Changing a nanobody against a Solimonas SRPBCC protein

The target is an SRPBCC domain-containing protein from Solimonas, possibly a single domain of it: MAGVLACSAAQAEVVSQTAAGFDIEQRLSLKAEPAKVYDALTDIGRWWNPQHSYSGEAARLHLDARAGGCFCETLADGGSVQHATVIFADRPKLLRLAGALGPLQTMGVSAVLDWALQPTADGTALLMHYRVGGYASTPFEVLAPAVDAVLDEQMQRLKSYVETGKP

The starting nanobody, numbered sequentially along its chain: QVQLQESGGGLVEAGGSLRLSCLGSGLISRILAVGWFRQAPGKEREFVASITSIRGTTNYADSVKGRFTISRDNAKNTVYLQMSSLKPEDTAVYYCAGLLPNEDLVWGQGTQVTVSS

Structure prediction before any mutation:
């Protein structure tokens, strides 16, 4: 059953979950112009928590913000990880990635991470959706709230990076 | 690595209560969520309840809502499943499982719960 959207005050929540997948929505207010927020967003190694990477090293995370570009990670042994692919980039308004993140990568899901930016009187409103569907060996009841919590942490790190220079 | 060990199973009369424990050892700081699952004879394993590590967000299967409570004691590295108003259909082997980054679930060995009518 699709949940009722009651999230005007909510910052991070699973807004829909069914047997077919889930939708996570997060809203962030940032005290910076959309272009600055967008550029920070694409500078992903500066704010993404390296504990949520394969190498554990933030400097190994890179995002090439153009259609077909990679959100990728180099490994110390010469290996590589593709976390996601950019499927839509329209600076400073929209960045959209396709990729199953973290524990989802080993599963048979498709996933889309969407960041939409709108100017506000005090800076930027950032709306994030992460929409996941397909086969998962772990039930969505376990996956969805865990993924929401991890992504919320990343969004708070982005905000801190944009506003203070430190994640 | 991460290892999980269930305890607290047993025989209980219908309407009774039981508390299951899931003790974690090893690199437990990496666990993103802990779930309880159960498997009755001849049935597939089913989700019962879960709790996330970062926020403590809980979820329950419809069949146990209002009767079961999942909770966490970080000082003891233990996740609990408090079961109340037990029914014969709750009879199953109960498993805890931990969700890890970049991996599938890590499973415990299971504990038997038998509810007599």
């Amino acid at each position: 059953m699709a949940g009722v959207l009651a999230c005007s005050a909510a910052q991070a929540e699973v807004v829909s979950q069914t047997a077919a997948g889930f939708d996570i929505e997060q809203r962030l207010s940032l005290k910076a112009e959309p272009a600055k927020v967008y550029d920070a967003l694409t500078d992903i190694g500066r704010w993404w928590n390296p504990q949520h990477s394969y190498s554990g090293e933030a400097a190994r995370l890179h995002l090439d913000a153009r259609a077909g570009g990679c959100f990728c990670e180099t490994l110390a042994d010469g290996g590589s990880v593709q976390h996601a692919t950019v499927i839509f980039a329209d600076r400073p308004k929209l960045l959209r990635l396709a990729g199953a993140l973290g524990p989802l990568q080993t599963m048979g899901v498709s996933a889309v991470l969407d960041w939409a930016l709108q100017p506000t009187a005090d800076g930027t409103a950032l709306l994030m959706h992460y929409r996941v569907g397909g086969y998962a060996s772990t039930p969505f009841e376990v996956l969805a709230p865990a993924v929401d919590a991890v992504l919320d942490e990343q969004m708070q790190r982005l905000k801190s990076y944009v506003e203070t220079g430190k994640p | 690595q991460v290892q999980l060990q269930e305890s607290g199973g047993g025989l209980v009369e219908a309407g009774g209560s039981l508390r299951l424990s899931c003790l974690g050892s090893g690199l437990i700081s990496r666990i993103l969520a802990v779930g309880w699952f159960r498997q009755a004879p001849g049935k597939e394993r089913e989700f019962v309840a879960s709790i996330t590590s970062i926020r403590g967000t809980t979820n329950y299967a419809d069949s146990v809502k209002g009767r079961f409570t999942i909770s966490r004691d970080n000082a003891k590295n233990t996740v609990y499943l408090q079961m109340s108003s037990l029914k014969p259909e709750d009879t199953a082997v109960y498993y805890c499982a931990g969700l890890l980054p970049n991996e599938d679930l890590v499973w415990g060995q299971g504990t038997q719960v038998t509810v007599s009518s």

All structures and outcomes here are computed rather than measured, with each effect judged by comparing predicted interfaces.

What happens with A33F, in the nanobody's CDR1, where alanine only grazes the target's Val142 and Ala146? The change is predicted to destabilize the complex severely. Phe33 reaches the target's Ala146 and Ala149, but the binder's Phe37 loses Pro139, and its Leu99 loses Val142 and Leu143. The ring probably props the surfaces apart.

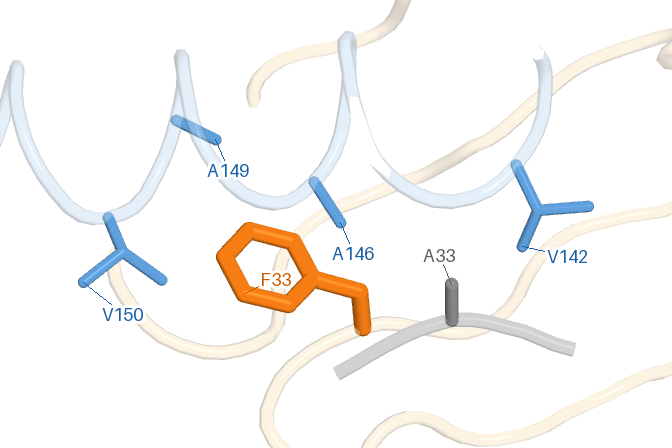
A33F beside the target's Val142, Ala146, Ala149 and Val150, with the old side chain gray, the new one orange and target residues blue. Throughout, dashed lines are the polar contacts of just the one model drawn; the text follows the consensus of the predictions, so the two can differ.

Can CDR2 spare a methyl group through T52S, given that Thr52 rests on the target's helical Pro145 and Ala146? The variant underperforms badly in silico. Ser52 keeps only Pro145, and although the binder's Glu103 gains contacts, its Leu32, Phe47 and Ile54 each lose a hydrophobic partner. The methyl may help seat the nanobody against the helix.

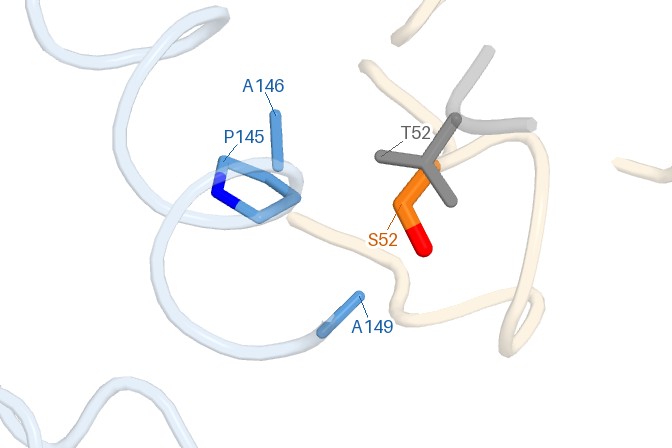
T52S with the target's Pro145, Ala146 and Ala149.

What about the similar trim I54V, where CDR2's isoleucine lies against the target's Ala149 and Val150? This change is predicted to be tolerated, with little difference either way, and the starting design remains the current lead. Val54 has no steady contact with the target, which suggests that the isoleucine's contacts contribute little.

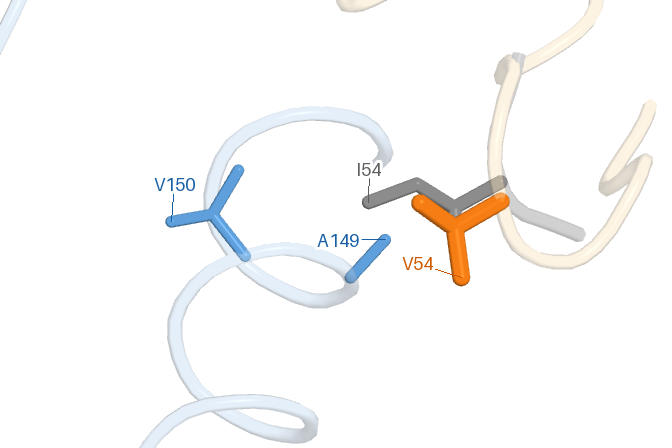
I54V near the target's Ala149 and Val150.

How does CDR3 respond to L99A and L105F together? Leu99 nestles among the target's Pro103, Val142 and Leu143, while Leu105 touches its Thr138. By the model, the pair is far less likely to bind. No reliable docking emerges. Alanine could leave a hydrophobic gap and phenylalanine could crowd its neighbors, but this round cannot separate the two.

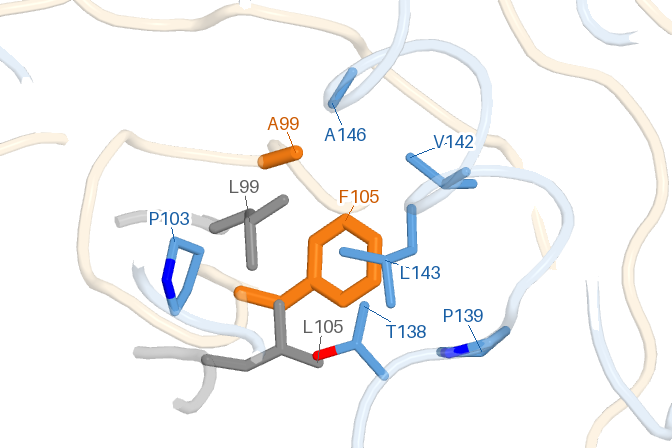
L99A and L105F with the target's Pro103, Thr138, Pro139, Val142, Leu143 and Ala146.

Suppose the binder's position 99 grows instead: how does L99Y fare among the target's Pro103, Val142 and Leu143? It is predicted to be very damaging. The nanobody again cannot be placed with confidence. A rigid ring with a polar tip is plausibly a poor match for the greasy space that leucine occupies.

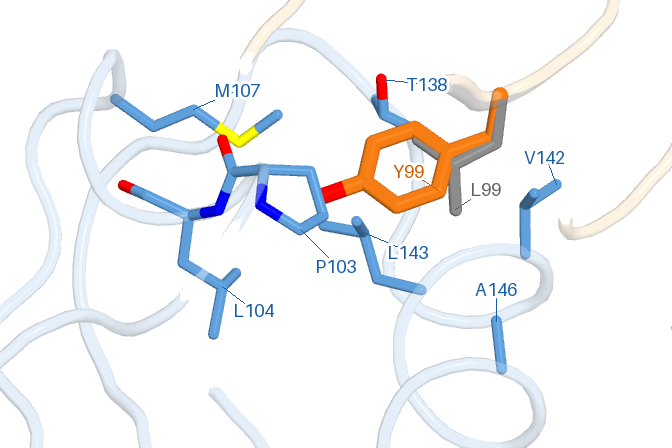
L99Y, laid onto the earlier design's pose, among target residues including Pro103, Val142 and Leu143.

What does tyrosine do in CDR1, where L32Y replaces a leucine touching the target's Pro103? It underperforms the current lead in silico. Tyr32 keeps Pro103, reaches the target's Val150, and both touches and hydrogen-bonds to its His52. These added contacts do not explain the loss, a reminder that touching more need not mean fitting better.

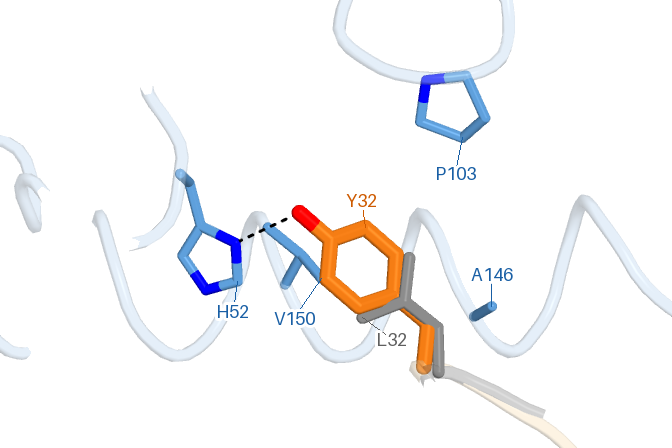
L32Y with the target's His52, Pro103, Ala146 and Val150.

And if that same leucine, lying against the target's Pro103, undergoes L32P? Proline is predicted to destabilize the complex greatly, and no dependable pose results. It restricts the backbone and removes an amide hydrogen, so it may distort CDR1. Leucine remains preferable to either replacement.

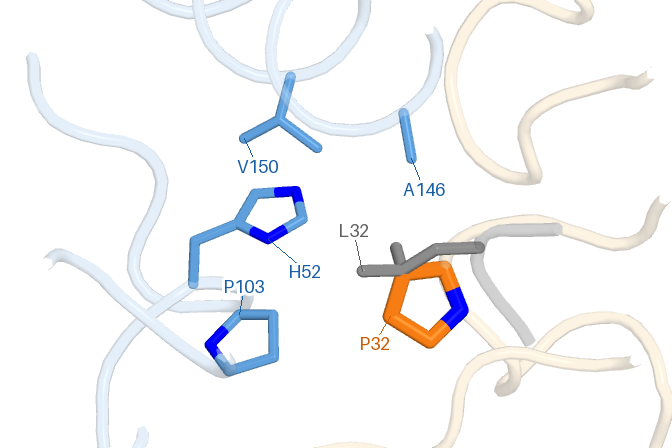
L32P near the target's His52, Pro103, Ala146 and Val150.

What follows from R55Y in CDR2, where arginine leans on the target's Ala149 and Asp152 and forms a salt bridge with the latter? The variant is much less likely to bind, by the model. Its placement on the target becomes uncertain. Tyrosine has no positive charge to offer this acidic stretch of helix, which is a likely cause.

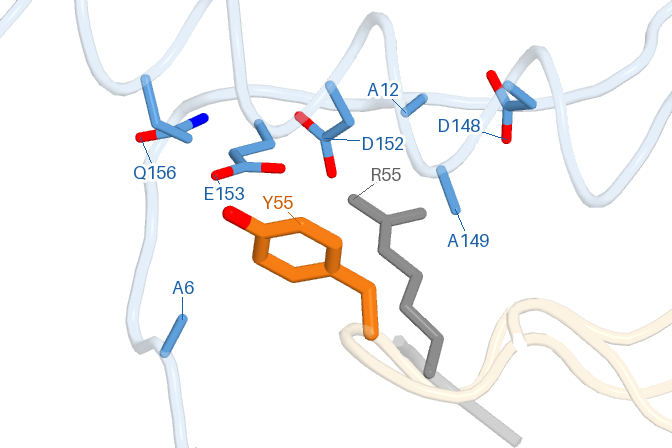
R55Y with target residues including Asp148, Ala149, Asp152 and Glu153.

How do I54L and N102E fare together? The binder's Ile54 contacts the target's Ala149 and Val150, and Asn102 in CDR3 contacts the target's Tyr54. The pair outperforms the starting design in silico and becomes the current lead. Both new residues keep the old partners, and the binder's Arg55 now also touches Asp148. A subtly better fit is plausible, though neither change can be credited alone.

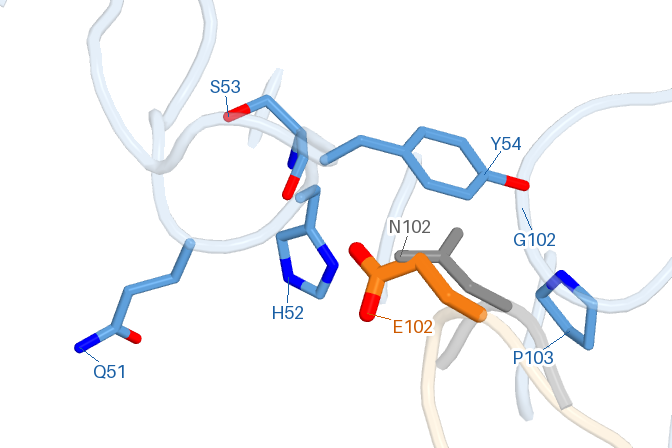
N102E beside the target's Gln51, His52, Ser53, Tyr54, Gly102 and Pro103.

Would a ring without a hydroxyl, L99F, suit the spot where the binder's leucine meets the target's Pro103, Val142 and Leu143? The prediction is that it is highly damaging. Phe99 keeps Pro103 and Leu143 and adds Thr138 and Ala146, but lets go of Val142. The binder's Arg55 also loses Asp148, and its Glu102 loses Tyr54. With both aromatics faring poorly, shape seems to matter beyond polarity.

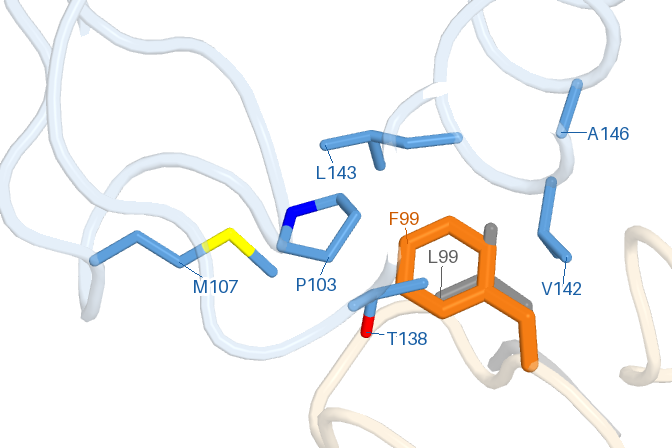
L99F among the target's Pro103, Met107, Thr138, Val142, Leu143 and Ala146.

What does L105F do alone, replacing the CDR3 leucine that touches the target's Thr138? It underperforms by a wide margin in silico. Phe105 extends to the target's Pro139 and Val142, and the binder's Leu54 gains Glu153. However, its Ser50 loses a hydrogen bond to the Glu141 backbone, and its Arg55 loses Asp148. The bulkier side chain probably shifts the whole nanobody.

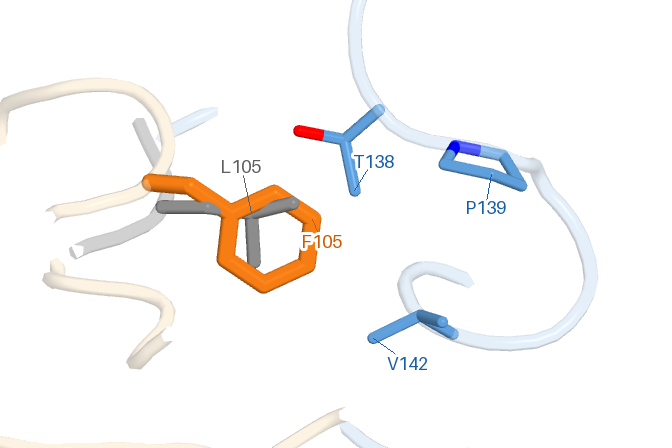
L105F against the target's Thr138, Pro139 and Val142.

Is there room for P101F in CDR3, where proline only brushes the target's His52, Gly102 and Pro103? The change is predicted to stabilize the complex, and it joins the current lead. Phe101 lies across the target's His52, Ser53, Tyr54 and Gly102. Elsewhere, the binder's Leu54 gains Glu153 while its Ser50 slips off Val142. The ring likely covers loop surface that proline left mostly unused.

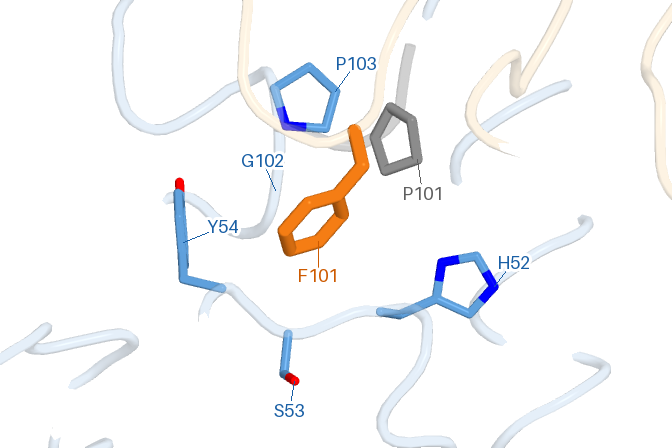
P101F with the target's His52, Ser53, Tyr54, Gly102 and Pro103.

What if two CDR3 acids are exchanged, through E103K and D104L? Glu103 hardly meets the target's Pro103, while Asp104 hydrogen-bonds to its Ser137. By the model, binding becomes far less likely. Lys103 stays just as peripheral, and Leu104 trades the hydrogen bond for contact with the target's Met107. The lost bond or the loop's altered charge could be responsible, but neither change is isolated.

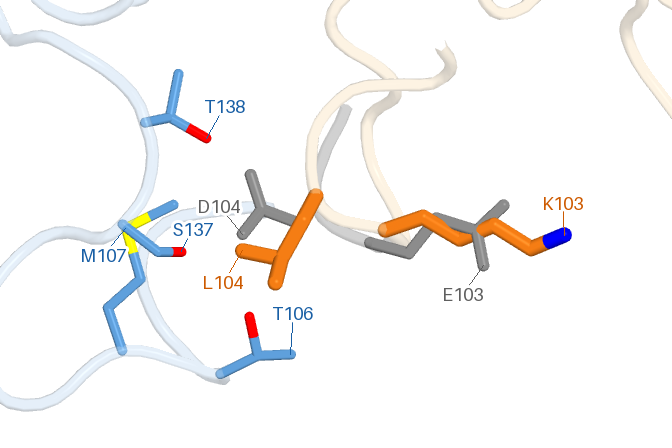
D104L and E103K near the target's Thr106, Met107, Ser137 and Thr138.

How do longer side chains behave in S50R and D104E? Ser50 in CDR2 hydrogen-bonds to the target's Glu141 backbone, and Asp104 to its Ser137. Together they are predicted to be severely damaging, leaving no trustworthy arrangement of the complex. Arginine may be too large for serine's close approach to the helix, although the glutamate could share the blame.

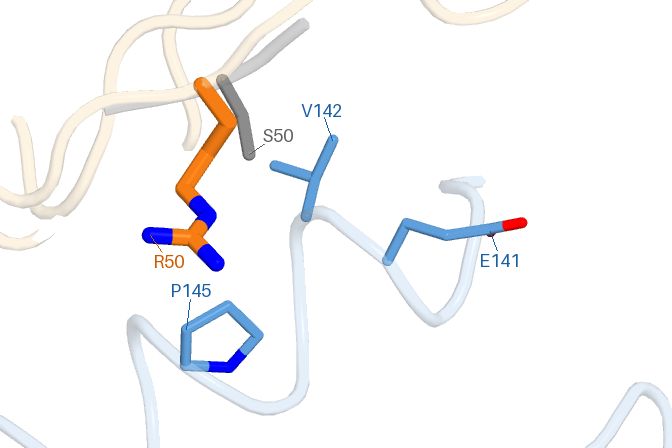
S50R beside the target's Glu141, Val142 and Pro145.

What comes of T57D, at a CDR2 threonine that only skims the target's Pro145? It is predicted to be advantageous and is carried into the current lead. Asp57 sits close to the target's Asp148, where like charges would ordinarily repel. That contact does not explain the gain.

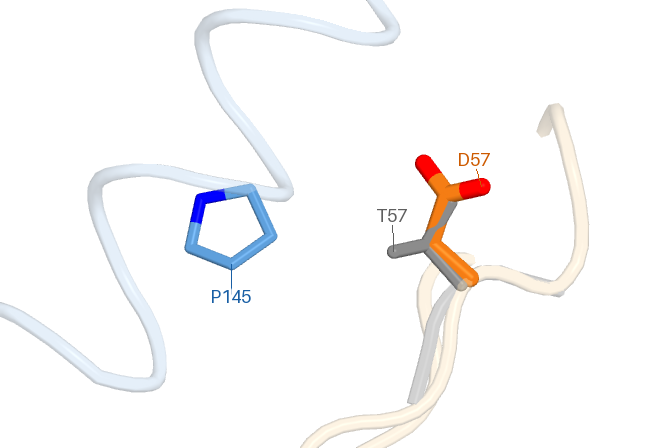
T57D near the target's Pro145.

What is the effect of shortening two CDR3 residues with E102D and D104G? Glu102 rests on the target's Tyr54, and Asp104 now hydrogen-bonds to both Ser137 and Thr138. The variant performs about evenly with the current lead in silico and is not kept. Asp102 only grazes Tyr54, and Gly104 makes faint contact with the target's Met107 and Thr138. The hydrogen bonds thus look dispensable in this pairing, so their loss alone may not explain the earlier setbacks involving position 104.

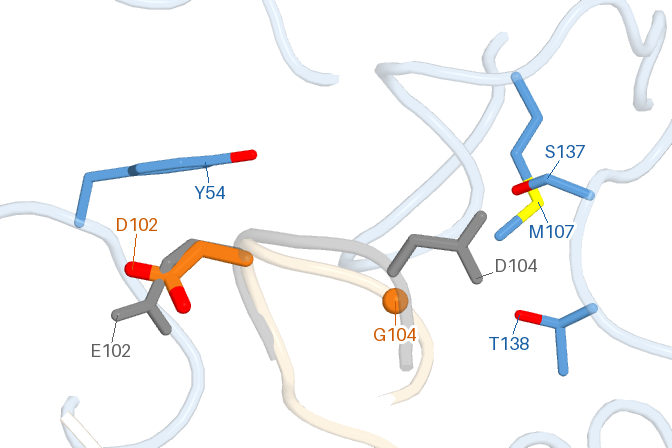
D104G and E102D with the target's Tyr54, Met107, Ser137 and Thr138.

How does L99V compare, now that the binder's Leu99 touches the target's Thr138 as well as Pro103, Val142 and Leu143? Valine is predicted to destabilize the complex. It holds Pro103 and Val142 but falls short of the other two, and new contacts from the binder's Ser50 to Val142 and Asp104 to Thr106 do not make up the difference. Leucine seems to have the needed reach without a ring's bulk.

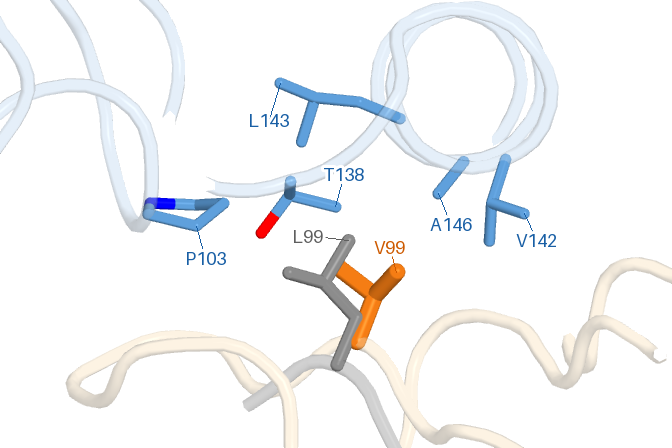
L99V among the target's Pro103, Thr138, Val142, Leu143 and Ala146.

Can lysine stand in for arginine through R55K? The binder's Arg55 currently touches the target's Asp148 and Ala149 and forms salt bridges with Asp148 and Asp152. Lysine underperforms in silico. It retains Ala149 and the bridge to Asp152 but loses Asp148. Arginine's broad guanidinium group probably spans both acids in a way that a single amine cannot.

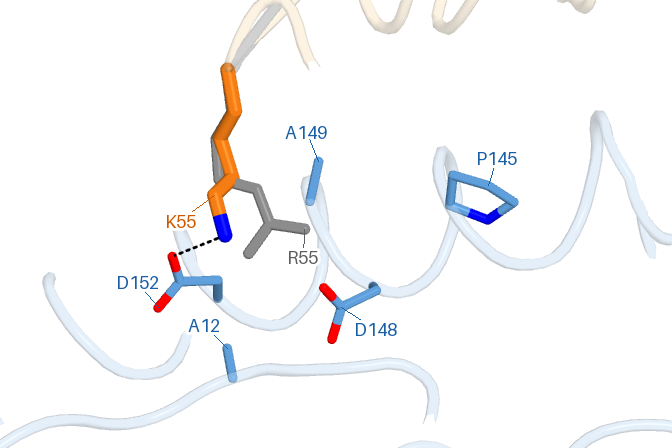
R55K with the target's Ala12, Pro145, Asp148, Ala149 and Asp152.

The best design overall carries I54L, T57D, P101F and N102E, and it far outperforms the starting nanobody in silico, with a confidently predicted interface.

Its sequence is: QVQLQESGGGLVEAGGSLRLSCLGSGLISRILAVGWFRQAPGKEREFVASITSLRGDTNYADSVKGRFTISRDNAKNTVYLQMSSLKPEDTAVYYCAGLLFEEDLVWGQGTQVTVSS

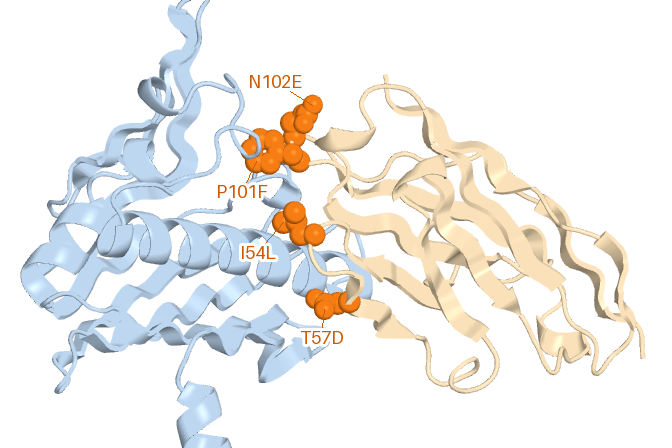
The whole final complex, with the target pale blue, the binder pale orange and the side chains that differ from the start as orange spheres.

So what does this target want from a binder? The predictions favor a closely fitted hydrophobic center over the target's Pro103, Val142 and Leu143. The binder's position 99 does best with leucine, as do the flanking positions 32 and 105 among the residues tried. Its framework residues Phe37 and Phe47 also cover Val142, though neither was varied. Along the target's helix, the predictions favor a small Ala33, threonine at 52 against Pro145, and arginine at 55 facing Asp148 and Asp152. Ser50, with its bond to the Glu141 backbone, is worth keeping, although it was never changed alone.

At the edges, the predictions favor an aromatic at the binder's position 101, over the target's loop from His52 to Tyr54, and aspartate at 57, for reasons that remain unclear. Leu54 and Glu102 in the binder are supported only as a pair. Its Arg30, untested, hydrogen-bonds to the backbone of the target's Gln51 and Ser53 in the final complex.

What the predictions disfavor is aromatic bulk at binder positions 32, 33, 55, 99 and 105, proline at 32, and shorter side chains at 52, 55 and 99. A larger side chain is favored where it covers unused surface and leaves the central contacts in place.